The binder covers a mostly loop-built surface of a glyoxalase from Alphaproteobacteria, edged by short pieces of helix and strand. All effects on binding, like the structures behind them, are computed and not measured.

Target sequence: MKLTLHHVNLATDRVGEMAVFYRDVLGLEVPECDVPVLEKERGYSGDVAFVTDGRIQTHLARRDPQAGFRAGQIVNPVASGHIAYRTDDIATFRAHLEAQGIPYSDWGNRAVAGWHQIFFYDPDDNVIEVHQKADGAP

Starting binder: GIRPTERQIAIVRDDIRHWARDNPALMEAYFREHGVAAGPAGEDAYVDFLLDQHLRKFYAQFER

Backbone model:
Amino acid sequence: MKLTLHHVNLATDRVGEMAVFYRDVLGLEVPECDVPVLEKERGYSGDVAFVTDGRIQTHLARRDPQAGFRAGQIVNPVASGHIAYRTDDIATFRAHLEAQGIPYSDWGNRAVAGWHQIFFYDPDDNVIEVHQKADGAP
Amino acid sequence: GIRPTERQIAIVRDDIRHWARDNPALMEAYFREHGVAAGPAGEDAYVDFLLDQHLRKFYAQFER
């Protein structure tokens, strides 16, 4: 269940303006491949812009304070954004959180097609994502 | 079980309040159905009603 940093999610009310800033001021690129496929009918329908430095993605996501409630989950990943790690063994990681007594929200593939995402809080209530990507999914 | 902290519950409650304020027709229907007066106390009652149901669904996920 080794974790690698995959993306940072920044919640914003100004997705388009943010995308321009990250491209023009920071020089980040629009990814041509490995772009996550959003599921917009299962709890979160906001726009997301993606930029990358070639190794890590930044997800510029429309802020939605209600997404957790609509999805039936206690952790809302697009209220204040989050940091996300990828694993090759989400089941083992999930069991590890349970053994530690850490509450988490299991979003499954409801937000990103082909991913299994879970969200939880660190001790200062920053939101952390851990996900596993299915082979062949972006 | 696994339980959110008081601070995490407060975060969830705040999210629910945003939803309630964006759905005023549903909140007014709650007031009519339960005989609750509109206003800050009525909103709090609606939010508490939604929070209780939301947490029950969350806890049920770990009961299996």
């Amino acid at each position: 269940m080794k974790l690698t940093l995959h993306h940072v999610n920044l919640a914003t009310d100004r997705v388009g303006e943010m995308a321009v800033f990250y491209r023009d001021v920071l020089g980040l690129e629009v990814p041509e491949c490995d772009v996550p496929v959003l599921e917009k009918e299962r709890g979160y329908s906001g726009d997301v812009a993606f930029v990358t430095d070639g190794r890590i993605q930044t997800h510029l996501a429309r802020r939605d304070p209600q997404a957790g409630f609509r999805a039936g989950q206690i952790v809302n990943p697009v209220a204040s954004g989050h940091i996300a790690y990828r694993t090759d063994d989400i089941a083992t990681f999930r069991a590890h959180l349970e053994a530690q007594g850490i509450p988490y929200s299991d979003w499954g593939n409801r937000a990103v097609a082909g991913w299994h995402q879970i969200f939880f809080y660190d001790p200062d209530d920053n939101v952390i994502e851990v996900h596993q990507k299915a082979d062949g999914a972006p | 079980g696994i339980r959110p902290t008081e601070r995490q519950i407060a975060i969830v409650r705040d999210d629910i309040r945003h939803w309630a304020r964006d759905n005023p027709a549903l909140m007014e229907a709650y007031f009519r159905e339960h005989g609750v007066a509109a206003g800050p106390a009525g909103e709090d009652a609606y939010v508490d009603f939604l929070l209780d149901q939301h947490l029950r669904k969350f806890y049920a996920q770990f009961e299996r």

The site comprises the target's Pro65 to Asn76 stretch, its Glu98 to Asp106 stretch, and a patch around Tyr121 and Asp125. The 64-residue binder meets it with an N-terminal loop and helices 1 and 3. Each mutant is made from, and compared with, the best design so far, called the reference. Edited positions always belong to the binder, and the residues they contact belong to the target.

Arg7His with Leu50Ile is predicted to weaken binding. In the reference, Arg7 on helix 1 forms a salt bridge with Asp125, and Leu50 on helix 3 rests against Phe69. The mutant cannot be placed reliably on the target. Histidine is shorter than arginine and usually uncharged, so a lost salt bridge is one possible cause.

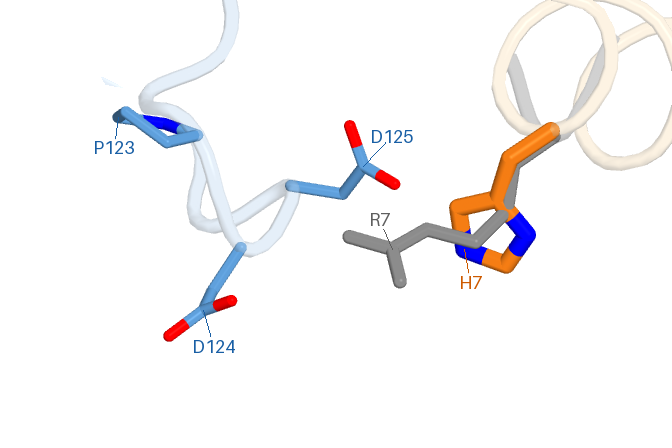
Arg7His near the target's Asp124 and Asp125, with the old side chain in gray, the new one in orange and target residues in blue. The close-ups each come from a single predicted structure, whose polar contacts are dashed; the text counts only contacts that most of the models share.

Ile11Ala and Ile16Gln, both on helix 1, are together predicted to be damaging. Ile11 lies against Tyr121 and Asp125, and Ile16 against Phe69. No dependable complex emerges, but shrinking one side chain and making the other polar plausibly removes hydrophobic cover from the two aromatic rings.

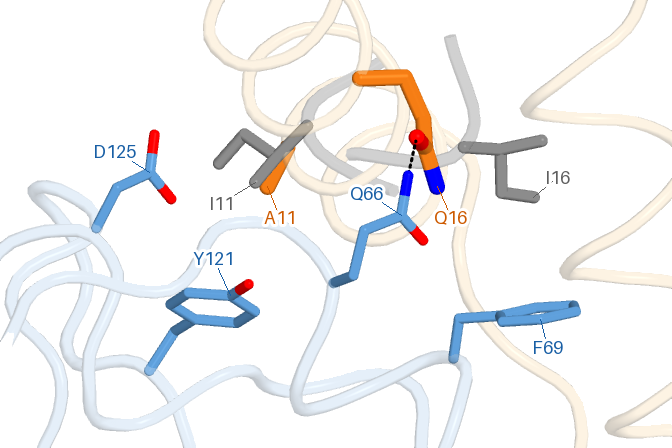
Ile11Ala and Ile16Gln with the target's Phe69, Tyr121 and Asp125.

A mutant carrying Arg7Asn and Gln8Arg is predicted to bind more weakly. It gives up the arginine that pairs with Asp125 and the glutamine that hydrogen-bonds to it while touching Tyr121. Its placement is uncertain, so nothing shows that an arginine one position along can take over the salt bridge.

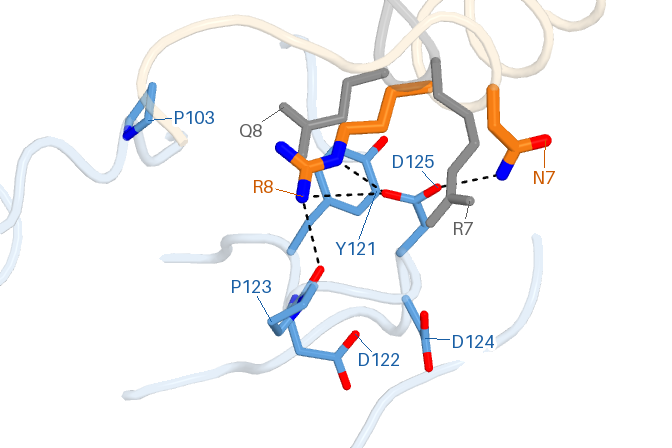
Arg7Asn and Gln8Arg near the target's Tyr121 and Asp125.

Combining Leu50Phe and His54Glu on helix 3 is predicted to be damaging. Both original residues touch Phe69, and His54 also lies along Gly72 and Gln73, hydrogen-bonding to the Gln73 backbone. The new binding mode is unresolved. Glutamate may suit this uncharged patch poorly, or phenylalanine may crowd it.

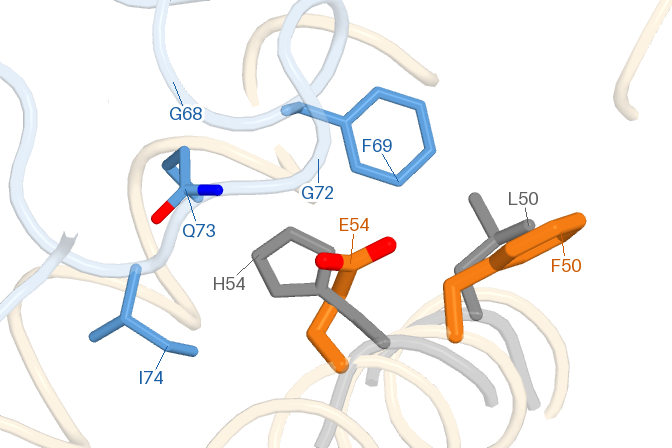
Leu50Phe and His54Glu beside the target's Phe69, Gly72 and Gln73.

Pro4Gly with Arg7Lys is expected to weaken binding. Pro4, in the N-terminal loop, touches Ile74, and glycine leaves no side chain to do so. Lysine keeps the charge of Arg7 but lacks its forked hydrogen-bonding group. Without a trustworthy complex, neither explanation can be checked, and the starting design remains the reference.

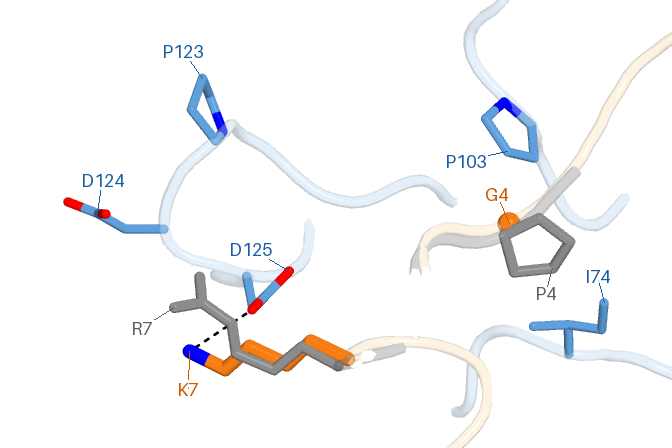
Pro4Gly and Arg7Lys with the target's Ile74, Pro103 and Asp125.

Ile11Tyr with Val12Tyr is predicted to strengthen binding greatly. Tyr11 keeps the contacts with Tyr121 and Asp125 and adds a hydrogen bond to Asp125. Where Val12 touches only Ile74, Tyr12 also reaches Phe69 and Gln73. Nearby, the binder's Asp15 gains contacts with Gln66 and Gly68, including a hydrogen bond to the Gly68 backbone, although His54 loses its bond to Gln73. The gain may reflect the larger rings or a better seating of helix 1. This mutant becomes the reference.

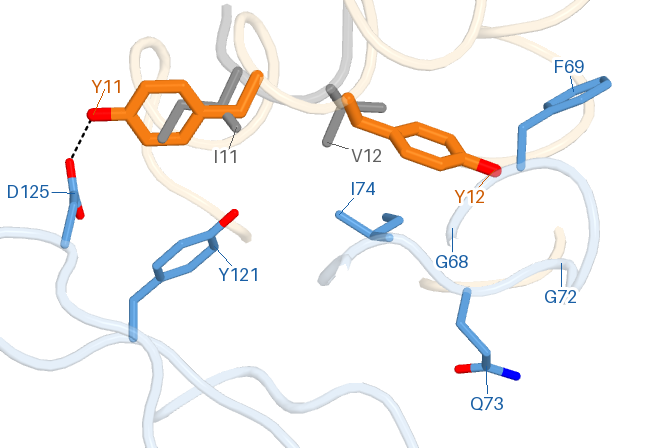
Ile11Tyr and Val12Tyr among the target's Phe69, Gln73, Ile74, Tyr121 and Asp125.

Ile2Thr with Asp15Ser is predicted to be severely damaging. Ile2, in the N-terminal loop, sits against Glu98, Gly101 and Pro103. Asp15 on helix 1 now hydrogen-bonds to Asn76 and to the backbone of Gly68 and Phe69. The mutant has no well-defined position on the target. Serine probably cannot reproduce the carboxylate's network, and threonine offers less nonpolar surface than isoleucine.

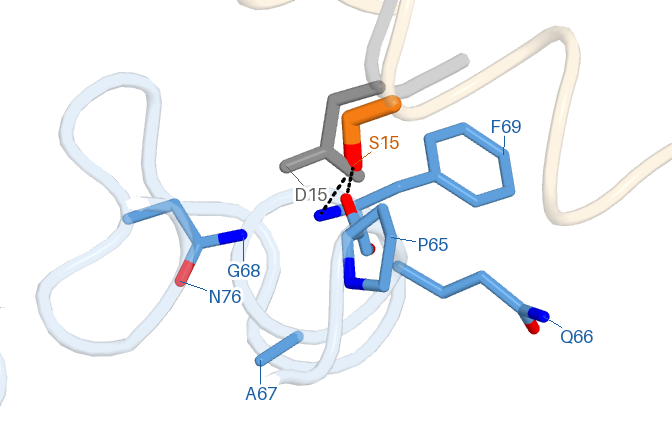
Asp15Ser beside the target's Gly68, Phe69 and Asn76.

For Asp22Glu with Phe62Leu, predicted binding weakens sharply. The longer Glu22 on helix 1 touches Gln66 but loses the hydrogen bond to it. Phe62 on helix 3 covers Glu98, Pro103 and Tyr104, whereas leucine makes no lasting contact, suggesting that the ring is needed to reach them. The hydrogen bonds from Gln8 to Asp125 and from Asp15 to Gly68 also disappear.

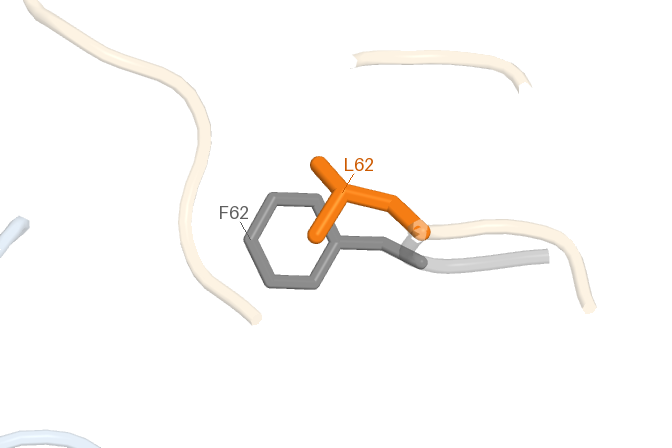
Phe62Leu, with the old binder laid onto the new pose and no target residue close enough to be drawn.

Ile2Leu and Phe62Met together are predicted to be highly damaging. Leu2 keeps the contacts of isoleucine and adds Ile102, but Met62 fails to engage the target steadily, and Gln8 again loses its bond to Asp125. Both mutants lacking Phe62 lose its contacts, which points to a need for an aromatic ring, though neither tests this alone.

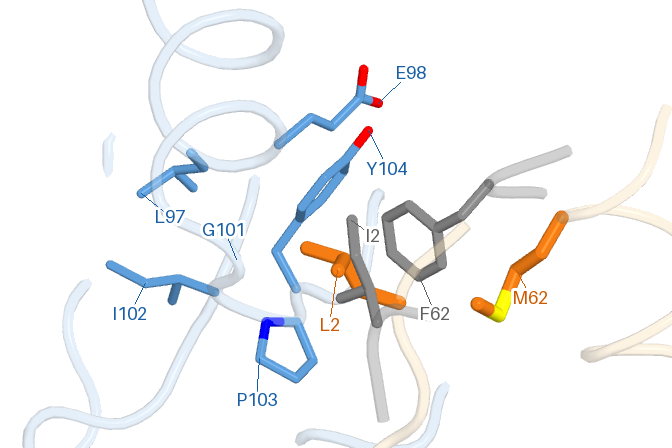
Ile2Leu and Phe62Met with the target's Glu98, Ile102, Pro103 and Tyr104.

Asp15Val with Trp19Asn is predicted to weaken binding substantially. Valine cannot make the side-chain hydrogen bonds of Asp15, and asparagine lacks the broad ring that Trp19, a turn further along helix 1, lays over Gln66 and Phe69. Either loss could explain why no credible complex forms.

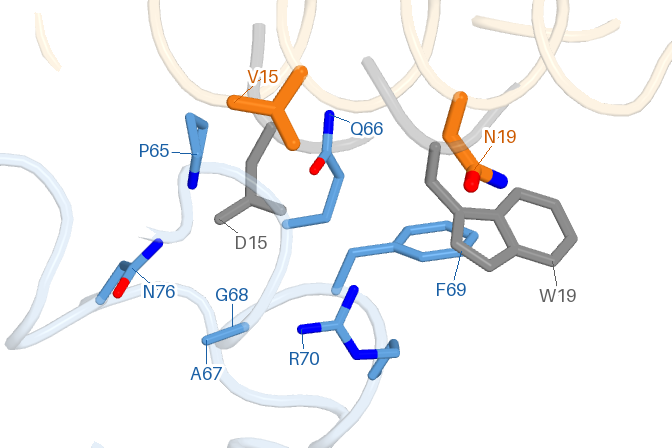
Asp15Val and Trp19Asn near the target's Gln66, Gly68, Phe69 and Asn76.

The pair Asp15Trp and Leu55Met is predicted to be very damaging. Leu55 on helix 3 only grazes Ile74, so the likelier cause is a bulky ring replacing the small hydrogen-bond acceptor at position 15. The docking is too uncertain to confirm this.

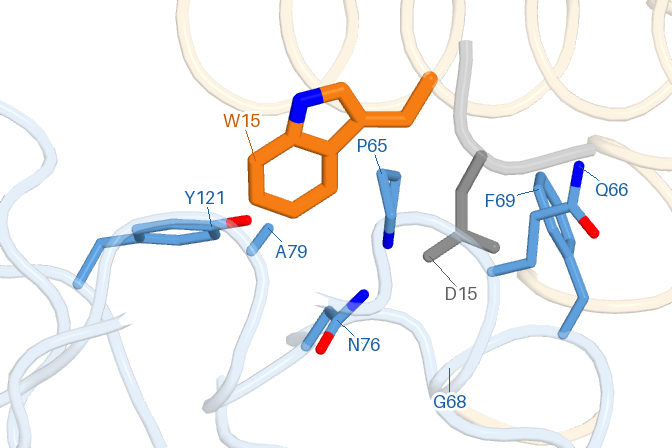
Asp15Trp with the target's Gln66, Gly68, Phe69 and Asn76.

Tyr12Ala with Gln53Pro is predicted to be advantageous. Ala12 retains only the Ile74 contact, and position 53 on helix 3 has no stable target contact before or after. His54 regains Gly72 and its hydrogen bond to the Gln73 backbone, while Asp15 loses its bond to Phe69. Removing the ring may make room for His54, or proline, which tends to bend helices, may reposition it. Both edits are carried forward.

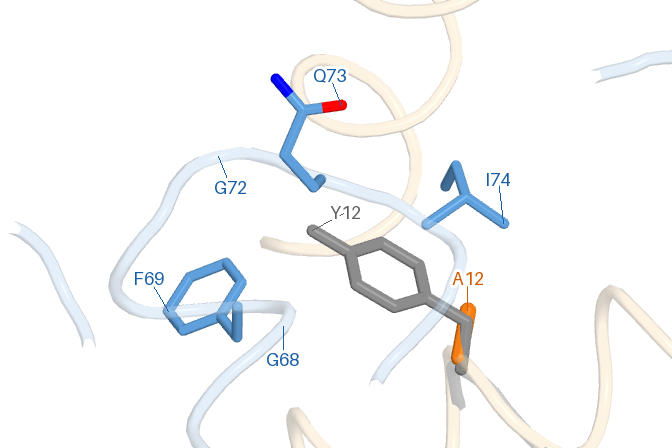
Tyr12Ala beside the target's Phe69, Gln73 and Ile74.

Tyr11Trp with Asp22Thr is predicted to weaken binding markedly. Trp11 still lies against Tyr121 and Asp125 but loses the hydrogen bond, whereas Thr22 preserves the bond to Gln66. Asp15 no longer touches Gln66. These modest changes do not explain so large a drop.

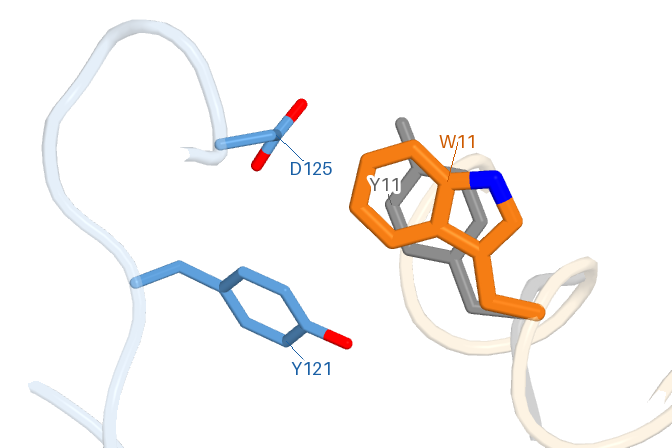
Tyr11Trp next to the target's Tyr121 and Asp125.

With Tyr11Ile and His54Gln, the predicted effect is damaging. Ile11 keeps Tyr121 but lets go of Asp125. Gln54 hydrogen-bonds to the backbone of Phe69 instead of Gln73 and no longer touches Gln73 or Ile74, suggesting that the histidine ring fits this loop better.

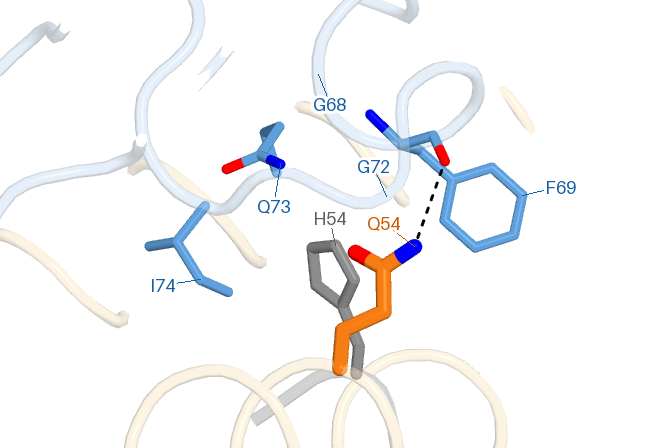
His54Gln with the target's Phe69, Gly72, Gln73 and Ile74.

Pro4Leu with Tyr11Ile is predicted to strengthen binding. Pro4 by now only brushes Pro103, whereas leucine settles against both Ile74 and Pro103, a good hydrophobic match. Ile11 again touches only Tyr121, but Arg7 gains packing against Asp125 and Asp15 recovers its bond to the Phe69 backbone. Because Tyr11Ile is shared with the preceding mutant, the opposite outcomes suggest that Leu4 helps, that Gln54 hurts, or both. This mutant is the new reference.

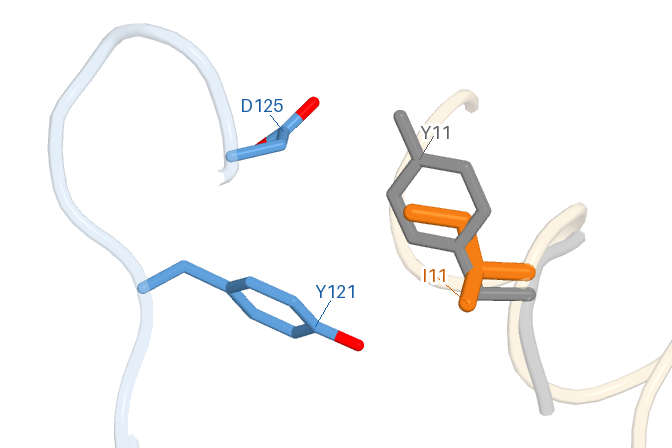
Tyr11Ile next to the target's Tyr121 and Asp125.

Ile2Asn with Trp19Tyr is predicted to be damaging. Asn2 forms a backbone-to-backbone hydrogen bond with Gly101 but abandons Glu98 and Pro103. Tyr19 keeps the partners of tryptophan, Gln66 and Phe69, while Asp15 loses its hold on Gln66 and Gly68. The new bond apparently does not offset the lost contacts.

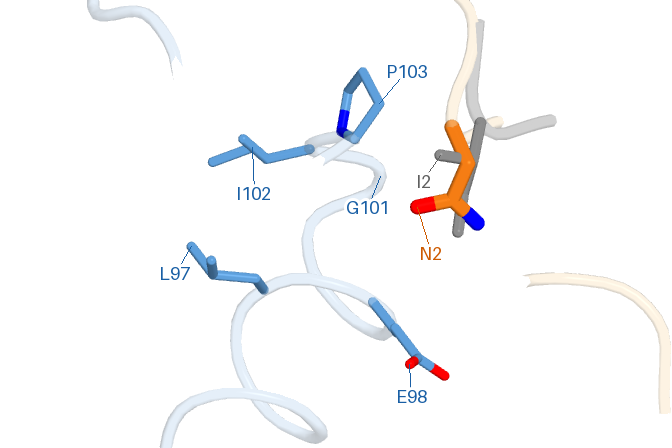
Ile2Asn beside the target's Glu98, Gly101 and Pro103.

Phe58Met and Gln61Leu, both on helix 3, are predicted to weaken binding greatly. Met58 retains Ile74, Pro103 and Tyr104 but not Ser105. Leu61 touches Tyr104 but cannot replace the glutamine's hydrogen bond to its backbone. His54 also loses its bond to Gln73, so the helix may sit less well as a whole.

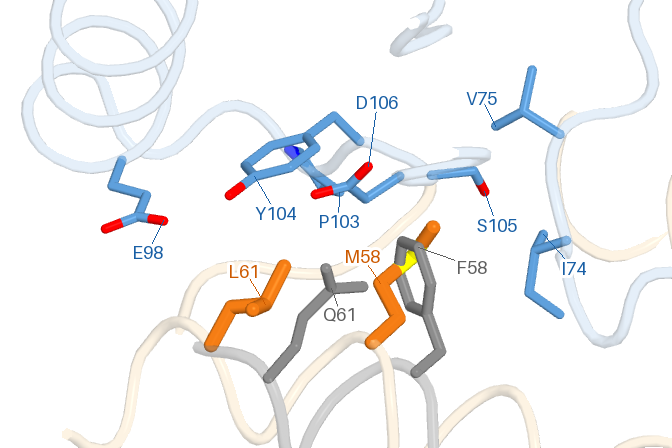
Phe58Met and Gln61Leu with the target's Ile74, Pro103, Tyr104 and Ser105.

The best design overall is the Pro4Leu, Tyr11Ile mutant. It differs from the start by Pro4Leu, Val12Ala and Gln53Pro, with position 11 back to isoleucine. Its interface is modelled with confidence, and it is predicted to bind far more strongly than the starting design.

Final binder: GIRLTERQIAIARDDIRHWARDNPALMEAYFREHGVAAGPAGEDAYVDFLLDPHLRKFYAQFER

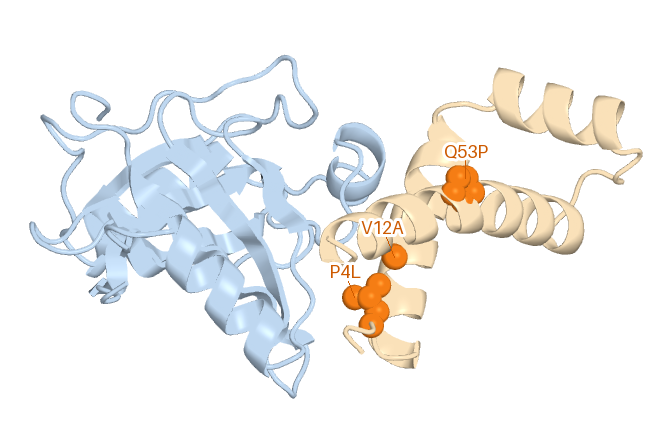
The whole final complex, with the target in pale blue, the binder in pale orange and the side chains that differ from the start as orange spheres.

Because every mutant carries paired edits, preferences at single positions remain inferences. The predictions favor hydrophobic cover over the target's Ile74 and Pro103, supplied by the binder's Ile2, Leu4, Phe58 and Phe62, and over the target's Phe69, supplied by Ile16, Trp19 and Leu50. Alanine suffices at binder position 12, at least alongside Pro53, and either isoleucine or tyrosine serves at position 11 against the target's Tyr121.

Among the binder's polar residues, the predictions favor Asp15 for the target's Gly68 and Phe69 backbone and Asn76, His54 for the Gln73 backbone, and Gln61 for the Tyr104 backbone. They also favor Arg7 and Gln8 facing Asp125, and Asp22 facing Gln66. The changes to avoid are those seen only in mutants with weaker predicted binding, notably replacing Arg7, Asp15 or His54, putting a polar residue at position 2, and exchanging Phe58 or Phe62 for a non-aromatic side chain.